The target is phenylpyruvate tautomerase PptA from Spirochaetales, possibly just one domain of it.

Target sequence: MPLVKISVRDSWTSERIKELNKVVHEGLVSALKIEDRDFFHRVYKFSKEDFVFPDFKSENFMIIELHLFPGRTDEQKEAVYREICQNVGKLGVAPADIFIQIIEQPDINWGIGGKARK

Starting nanobody, numbered sequentially along the chain: QVQLQESGGGLVQAGGSLRLSCAASGYTISNFEMGWYRQAPGKEREFVAAINTDGIEFYADSVKGRFTISRDNAKNTVYLQMNSLKPEDTAVYYCAAETTKKYWKMYWGQGTQVTVSS

The two are predicted to dock like this:
């Protein structure tokens, strides 16, 4: 069950962001075999002053943070990187502009409905 | 220091083919993510194709099915096979190499002109 945070420049339109969320989610379904309804995304739009990255990156540069349940294999994580870059590439974004970080949390750190996941 | 030299550009009629080469010196490309970008007059540089160290290929939609990226680590060279060329493909084509292995570095070639006449 990934929680997904995507940081982009504010030049991204709402229409383009809808497609971005869709293609990122499709990559996660393919790589992690999650159900389609496991769709928990937040998109953050930053002004030029609030999103600093090296000058060899383009206006399409994005950071994708994926908070995962524990137990994913190295192969699954590598598939996440590959599948997201391939899918987001359909929007004209180079893989060099897609920076992905996986953050795994032990079960005790996931709470919903007033109880830990365990 | 890494240096990249493109070759194989030129004038070609629409529907024709060209093969671009990018020879690297100063370091072995086997540890680099390699890519091709292009810039038409008055436009921003745009992503064309990339190939990672595992040989996975990425393409912009505008060239998918027409262009093929490949790498030959033994010759320290990356290629772009361009088929079914259109006038819209007219641009200066740049080779790029990126690594995050020790330091996050990106290197660019000087570019080669591709002109597609109608």
């Amino acid at each position: 069950m990934p929680l997904v945070k995507i940081s982009v420049r504010d030049s991204w339109t709402s229409e383009r962001i809808k497609e971005l969320n869709k293609v990122v989610h499709e990559g996660l379904v393919s790589a992690l075999k999650i159900e389609d309804r496991d769709f928990f995304h937040r998109v953050y739009k930053f002004s030029k002053e609030d999103f600093v990255f090296p000058d060899f990156k383009s206006e399409n540069f994005m950071i994708i943070e994926l908070h995962l349940f524990p137990g994913r294999t190295d192969e699954q994580k590598e598939a996440v990187y590959r599948e997201i870059c391939q899918n987001v590439g359909k929007l004209g974004v180079a893989p060099a502009d897609i920076f992905i970080q996986i953050i795994e949390q032990p079960d005790i750190n996931w709470g919903i409905g007033g109880k830990a996941r365990k | 220091q890494v240096q990249l030299q493109e070759s194989g550009g030129g004038l070609v009629q629409a529907g024709g083919s060209l093969r671009l080469s990018c020879a690297a010196s100063g370091y072995t490309i086997s540890n680099f993510e390699m890519g091709w970008y292009r810039q038409a007059p008055g436009k921003e540089r745009e992503f064309v194709a990339a190939i990672n160290t595992d040989g996975i290929e990425f393409y912009a939609d505008s060239v998918k099915g027409r262009f093929t990226i490949s790498r030959d680590n033994a010759k320290n060279t990356v290629y772009l096979q361009m088929n079914s060329l259109k006038p819209e493909d007219t641009a200066v084509y740049y080779c790029a190499a990126e690594t995050t292995k020790k330091y996050w570095k990106m290197y660019w070639g000087q570019g080669t002109q591709v002109t597609v006449s109608s």

All structures and binding outcomes here are computational predictions, and none has been measured.

Trial 1 applies p.Glu33Asp + p.Glu98Leu + p.Trp104Glu to the starting design, and predicted binding gets much better. In the binder's CDR3, Glu98 forms a salt bridge with target Lys57, while Trp104 lies against target Phe56, Lys57 and Phe99. After the change, Glu104 supplies the salt bridge and still touches Phe56, and Leu98 rests on target Ala96. Position 33, in CDR1, has no steady contact either way. Elsewhere, binder Ile56 and Phe58 gain contacts with target Gln86 and Gly89 respectively, and binder Tyr37 leaves target Ala94. The acid may be better placed at 104, though no single mutation can take the credit. This design becomes the template.

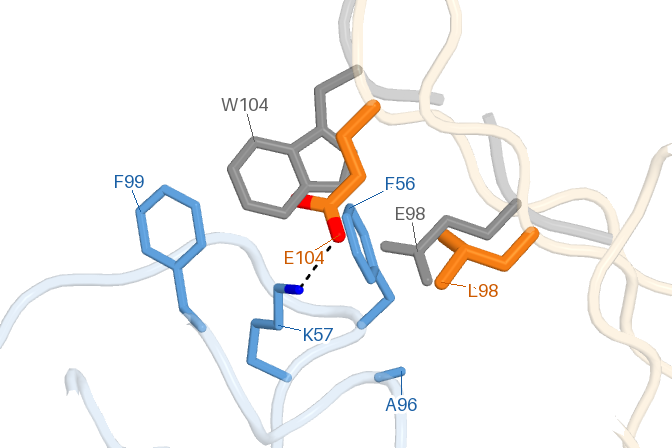
Binder p.Trp104Glu and p.Glu98Leu beside target Phe56, Lys57, Ala96 and Phe99, with old side chains gray, new ones orange and target residues blue. Each close-up shows one of several predicted models, with close polar atoms joined by dashes; the text counts only contacts that most of the models share.

If we introduce p.Asp54Asn + p.Phe58Tyr + p.Glu104Asn in trial 2, the model gives far looser binding. In the template, CDR2's Asp54 grazes target Arg82, Phe58 sits against target Cys85, Gly89 and Pro95, and Glu104 pairs with target Lys57. The variant cannot be placed reliably, so its contacts are unknown. Removing two acids near basic target residues is a plausible cause, and the template is kept.

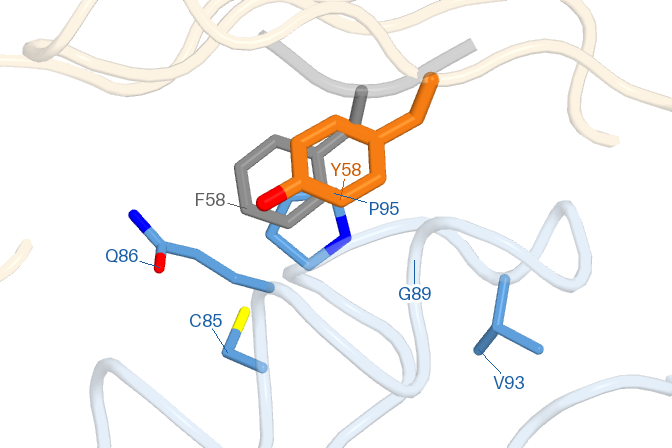
Binder p.Phe58Tyr with target Cys85, Gln86, Gly89, Val93 and Pro95.

Carrying p.Phe58Ser alone, the design in trial 3 is probably a much weaker binder than the template. Again no dependable pose emerges. Target Cys85, Gly89 and Pro95 offer a largely nonpolar helical surface that a flat ring can cover, and the small, polar serine presumably leaves it bare. Phe58 stays.

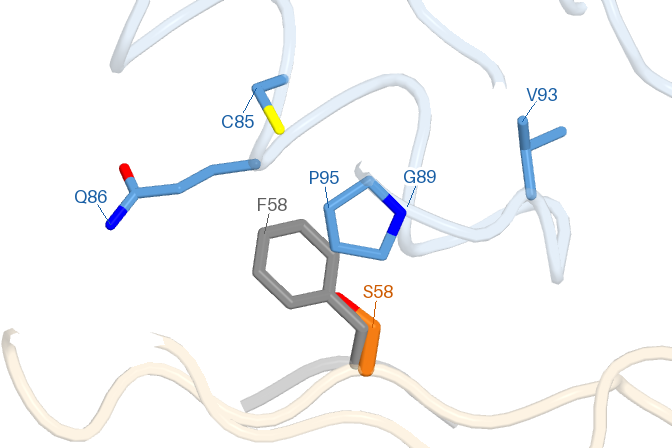
Binder p.Phe58Ser beside target Cys85, Gly89 and Pro95.

Carrying p.Leu98Tyr, the binder in trial 4 forms a predicted interaction stronger than the template's. Both side chains rest on target Ala96, so the contacts do not explain the gain, although a broader ring may cover this spot more fully. Tyr98 joins the template.

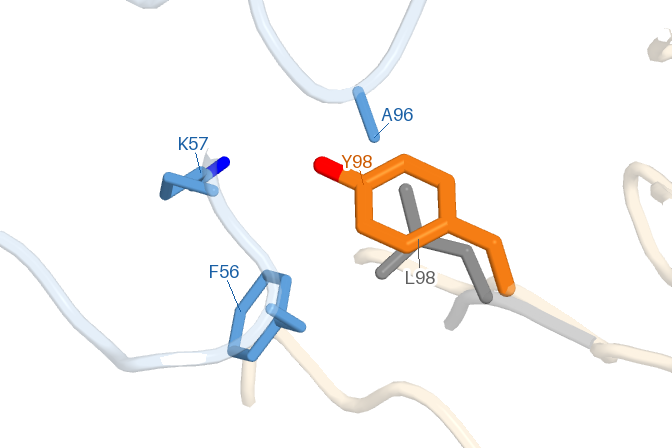
Binder p.Leu98Tyr with target Phe56, Lys57 and Ala96.

Once p.Phe58Trp + p.Glu104Tyr is introduced in trial 5, the modelled interaction weakens sharply. The binder has no trustworthy placement. Tryptophan may be too bulky for the surface around target Gly89 and Pro95, and tyrosine cannot replace the charge facing target Lys57, but this trial cannot separate the two effects. Neither mutation is kept.

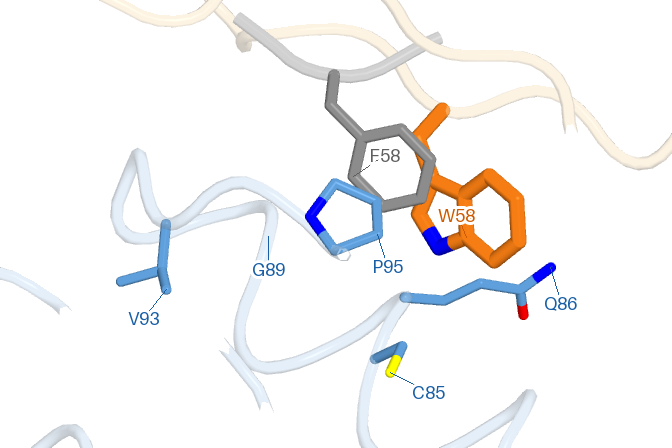
Binder p.Phe58Trp beside target Cys85, Gly89 and Pro95.

When it comes to p.Glu104Tyr by itself, in trial 6, predicted binding gets much worse. Tyr104 still touches target Phe56, but the salt bridge with Lys57 is gone and the binder shifts. Binder Phe58 leaves target Gly89, and framework Lys64 loses its hydrogen bond to the backbone of target Lys90. There are apparent compensations: binder Tyr37, Phe47 and Ile56 reach target Ala94, Gly92 and Arg82 respectively, and binder Glu44 moves away from the like charge of target Glu59. These evidently fall short, suggesting that the charge at 104 matters more than a ring. The template retains Glu104.

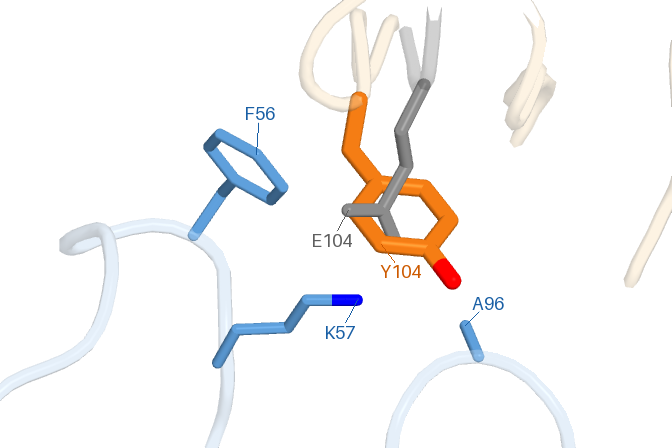
Binder p.Glu104Tyr with target Phe56, Lys57 and Ala96.

If we introduce p.Ile56Gly + p.Tyr59Arg + p.Tyr98Met in trial 7, we can expect much looser binding. Glycine at 56, in CDR2, has no side chain to continue isoleucine's contact with target Gln86. Arg59 skims target Gly89 and Gly92 as the tyrosine does, and Met98 remains on target Ala96. The lost Gln86 contact is the clearest change, but any of the three mutations could contribute. All are dropped.

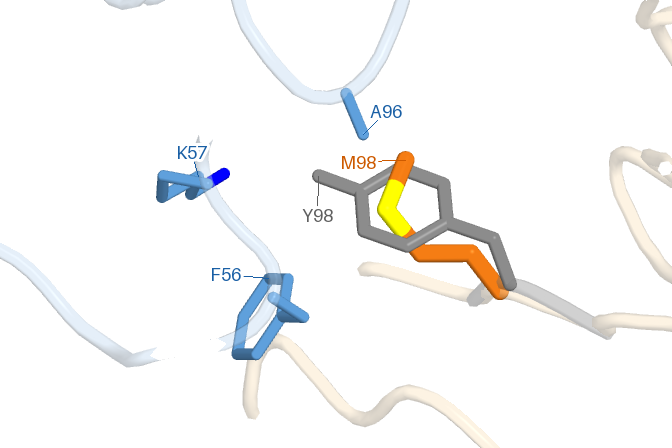
Binder p.Tyr98Met beside target Phe56, Lys57 and Ala96.

Carrying p.Asp33Val + p.Lys105Arg, the design in trial 8 is probably a stronger binder than the template. Asp33 has no steady partner, whereas Val33 meets target Pro95, whose nonpolar ring suits a small hydrophobic neighbour. Position 105, in CDR3, makes no lasting contact as lysine or arginine. The close approach of binder Glu44 to target Glu59 also disappears. Valine looks the likelier contributor, but it is not tested alone, and both mutations enter the template.

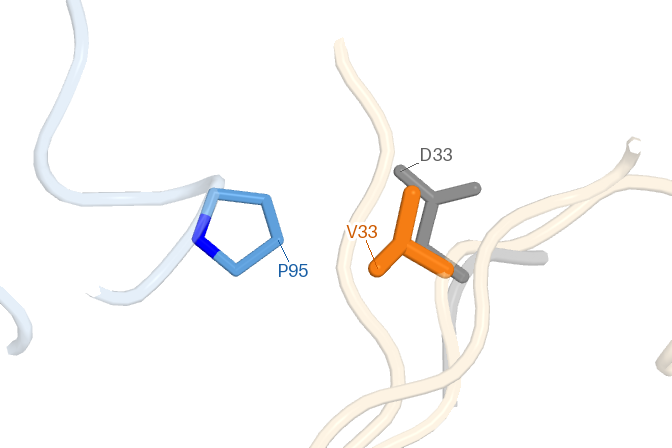
Binder p.Asp33Val with target Pro95.

Carrying p.Tyr59Ala + p.Glu104Ser, the binder in trial 9 forms a computed interaction far weaker than the template's. Ala59 stays at the margin of target Gly89 and Gly92. Ser104 only brushes target Phe56 and has no salt bridge with Lys57, and the pose moves. This fits the importance of Glu104, though the alanine may add to the loss. The template is unchanged.

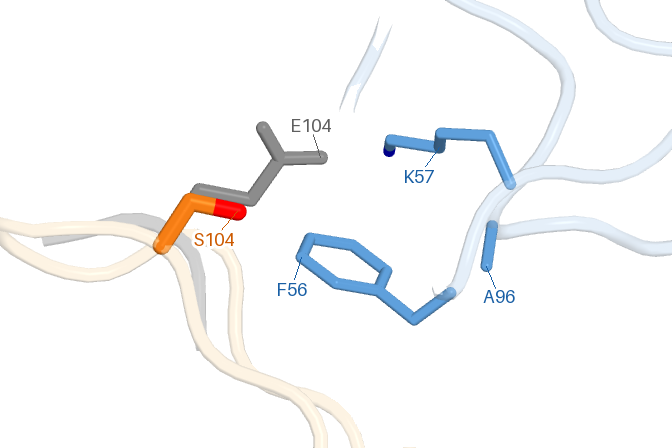
Binder p.Glu104Ser beside target Phe56, Lys57 and Ala96.

Once p.Thr28Ser is introduced in trial 10, the predicted interaction persists essentially unaltered. Neither side chain at this CDR1 position steadily touches the target, so removing a methyl group probably has little to disturb. Thr28 stays.

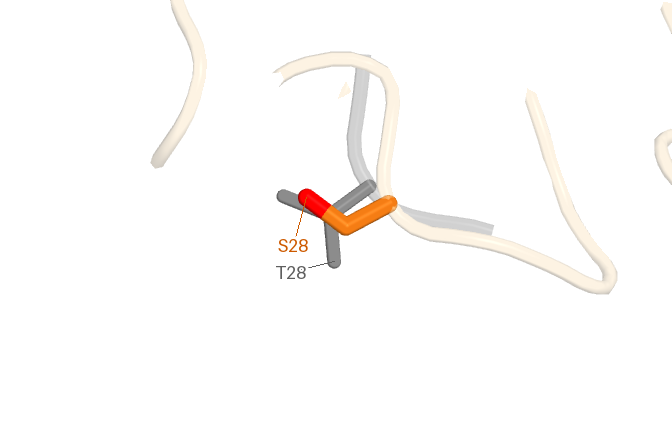
Binder p.Thr28Ser, with no target residue close enough to be drawn.

When it comes to p.Phe32Tyr + p.Phe58Tyr in trial 11, modelled binding stays about where it was. Position 32, in CDR1, remains out of contact. Tyr58 preserves the contacts with target Cys85, Gly89 and Pro95 and adds Gln86. The site appears to accept a six-membered ring with or without a hydroxyl, which points to the other mutations as the cause of the loss in trial 2. The pair is not adopted.

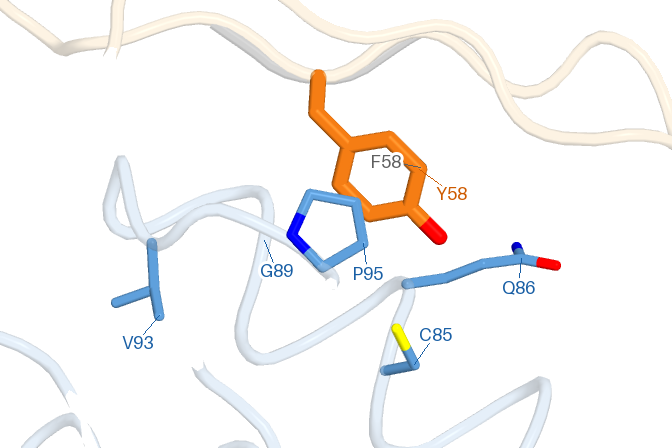
Binder p.Phe58Tyr with target Cys85, Gln86, Gly89 and Pro95.

If we introduce p.Thr99Gln in trial 12, the prediction is roughly steady binding. This CDR3 position has no persistent target contact before or after. Its neighbour Tyr98 gains a hydrogen bond to target Lys57 without a clear benefit, perhaps because an exposed hydrogen bond largely replaces one to water. The template keeps Thr99.

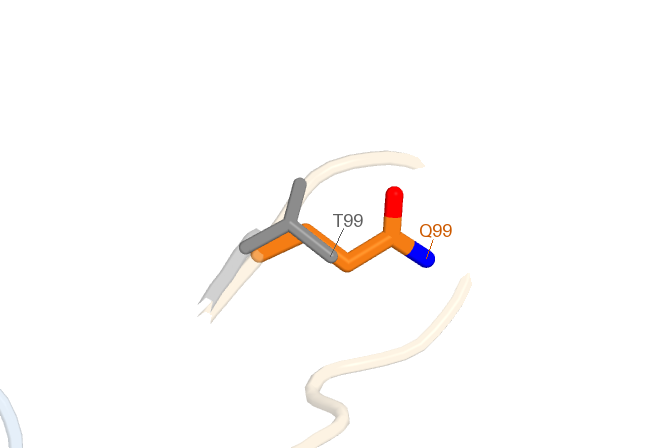
Binder p.Thr99Gln, with no target residue near enough to show.

Carrying p.Ala50Met, the design in trial 13 is probably much the same binder as the template. Methionine at this CDR2 position touches target Pro95 just as alanine does, while binder Val33 loses its own contact with that proline. The longer side chain seems to take over surface that is already covered. Ala50 remains.

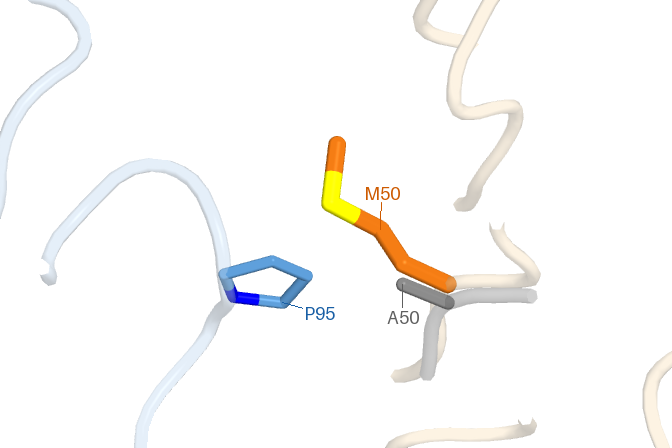
Binder p.Ala50Met beside target Pro95.

Carrying p.Tyr98Asp + p.Thr99Gln + p.Tyr103Val, the binder in trial 14 forms a predicted interaction that about matches the template's. Tyr98, which in the current template lies against both target Phe56 and Ala96, gives way to an aspartate that only grazes Ala96. CDR3 positions 99 and 103 stay out of steady contact. The contacts do not explain why losing the ring costs so little. An acid near target Lys57 might compensate, as might the other mutations, so tyrosine should not be considered essential here. The template stands.

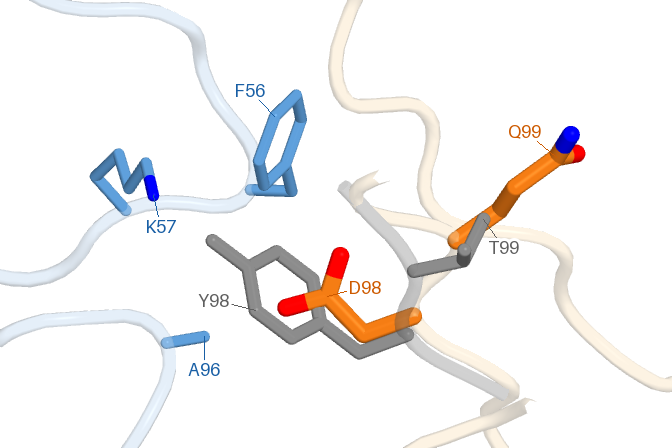
Binder p.Tyr98Asp and p.Thr99Gln with target Phe56, Lys57 and Ala96.

Once p.Asp54Asn is introduced on its own in trial 15, the computed interaction weakens greatly. Asp54 makes only a glancing contact with target Arg82, and Asn54 has no steady one. The binder shifts, and framework Arg45 loses its hydrogen bond to the backbone of target Asp55. The two side chains are nearly the same size, so attraction between the acid and Arg82 may matter more than their slight contact suggests. This mutation could also account for much of the loss in trial 2. Asp54 is retained.

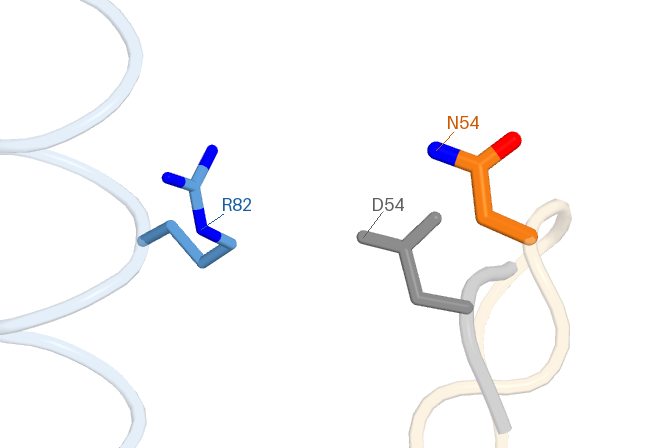
Binder p.Asp54Asn beside target Arg82.

When it comes to p.Asp54Lys + p.Glu104Leu in trial 16, predicted binding gets far worse. No reliable pose is found. Lysine would put a positive charge near target Arg82, and leucine cannot form a salt bridge with target Lys57. Both readings agree with the earlier single mutations at these positions, and the template keeps its two acids.

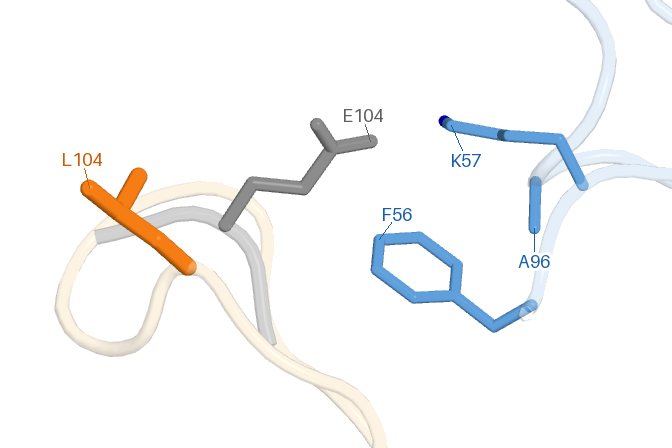
Binder p.Glu104Leu, with the variant laid onto the template's pose, beside target Phe56, Lys57 and Ala96.

If we introduce p.Phe58Ser + p.Tyr98Gly in trial 17, the model gives much looser binding. The variant's position on the target is uncertain. It lacks both the ring covering target Cys85, Gly89 and Pro95 and the ring against target Phe56 and Ala96. Ser58 alone causes a large predicted loss in trial 3, so little can be concluded about Gly98. Both mutations are discarded.

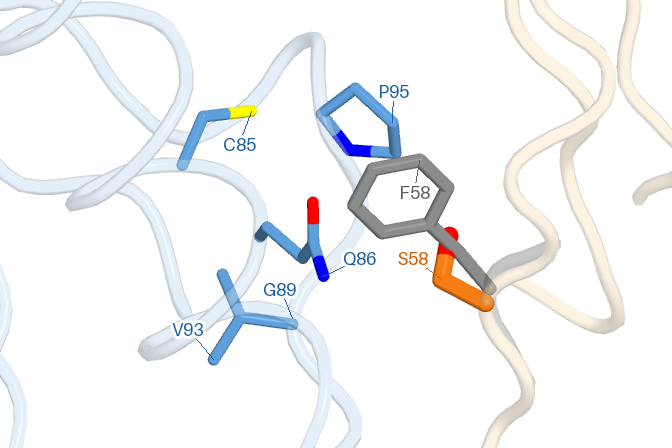
Binder p.Phe58Ser, with the variant overlaid on the template's pose, beside target Cys85, Gly89 and Pro95.

Carrying p.Tyr59Arg, the design in trial 18 is probably a weaker binder than the template. Both side chains at this CDR2 position merely skirt target Gly89 and Gly92, so the contacts leave the loss unexplained. Tyrosine may help support the neighbouring Phe58, or added positive charge may be unwelcome near target Lys90. This mutation could explain part of the larger loss in trial 7. Tyr59 stays.

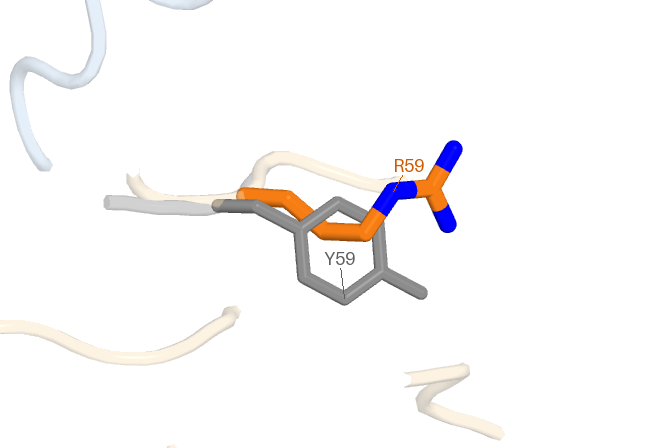
Binder p.Tyr59Arg, with no target residue close enough to be drawn.

The best design overall is the template from trial 8, which differs from the start by p.Glu33Val + p.Glu98Tyr + p.Trp104Glu + p.Lys105Arg. It is predicted to bind far better than the starting nanobody, and its interface is modelled with confidence.

Final sequence: QVQLQESGGGLVQAGGSLRLSCAASGYTISNFVMGWYRQAPGKEREFVAAINTDGIEFYADSVKGRFTISRDNAKNTVYLQMNSLKPEDTAVYYCAAYTTKKYERMYWGQGTQVTVSS

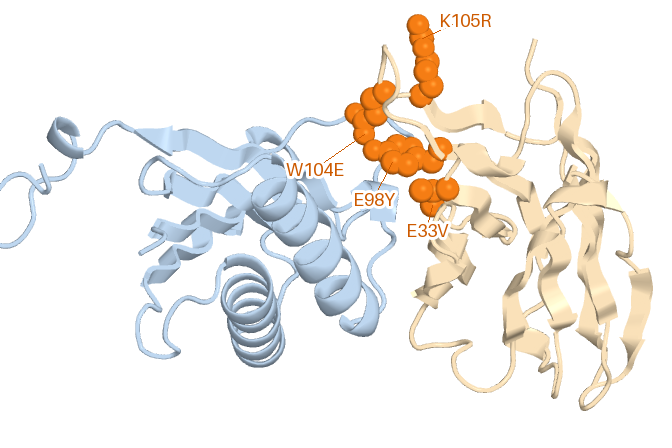
The whole final complex, with the target pale blue, the binder pale orange and side chains that differ from the start as orange spheres.

For this target, the predictions favor nonpolar cover over two patches, with an acid beside each. On the helical patch, binder position 58 needs a phenylalanine or tyrosine ring across target Cys85, Gly89 and Pro95. Binder Val33 and Ala50 surround that proline, framework Phe47 covers target Val93, Ala94 and Pro95, and Ile56 meets target Gln86. Binder Asp54 is best kept near target Arg82, and Tyr59 is worth preserving despite its slight contact.

On the loop patch, the predictions favor glutamate at binder position 104, pairing with target Lys57 and touching Phe56. Binder Tyr98, Met106 and Trp108 also gather around Phe56, with Tyr98 reaching target Ala96. Tyrosine outperforms leucine at 98, although the position seems to allow other solutions. Framework Arg45 and Lys64 add hydrogen bonds to the backbone of target Asp55 and Lys90 respectively.

The changes to avoid are removing the negative charge at binder position 54 or 104, shrinking 58 to serine and placing arginine at 59. Tryptophan at 58 and glycine at 56 are suspect, but appear only alongside other harmful mutations. Extra bulk at 50 and the substitutions tried at 28, 32, 99 and 103 bring no clear predicted gain.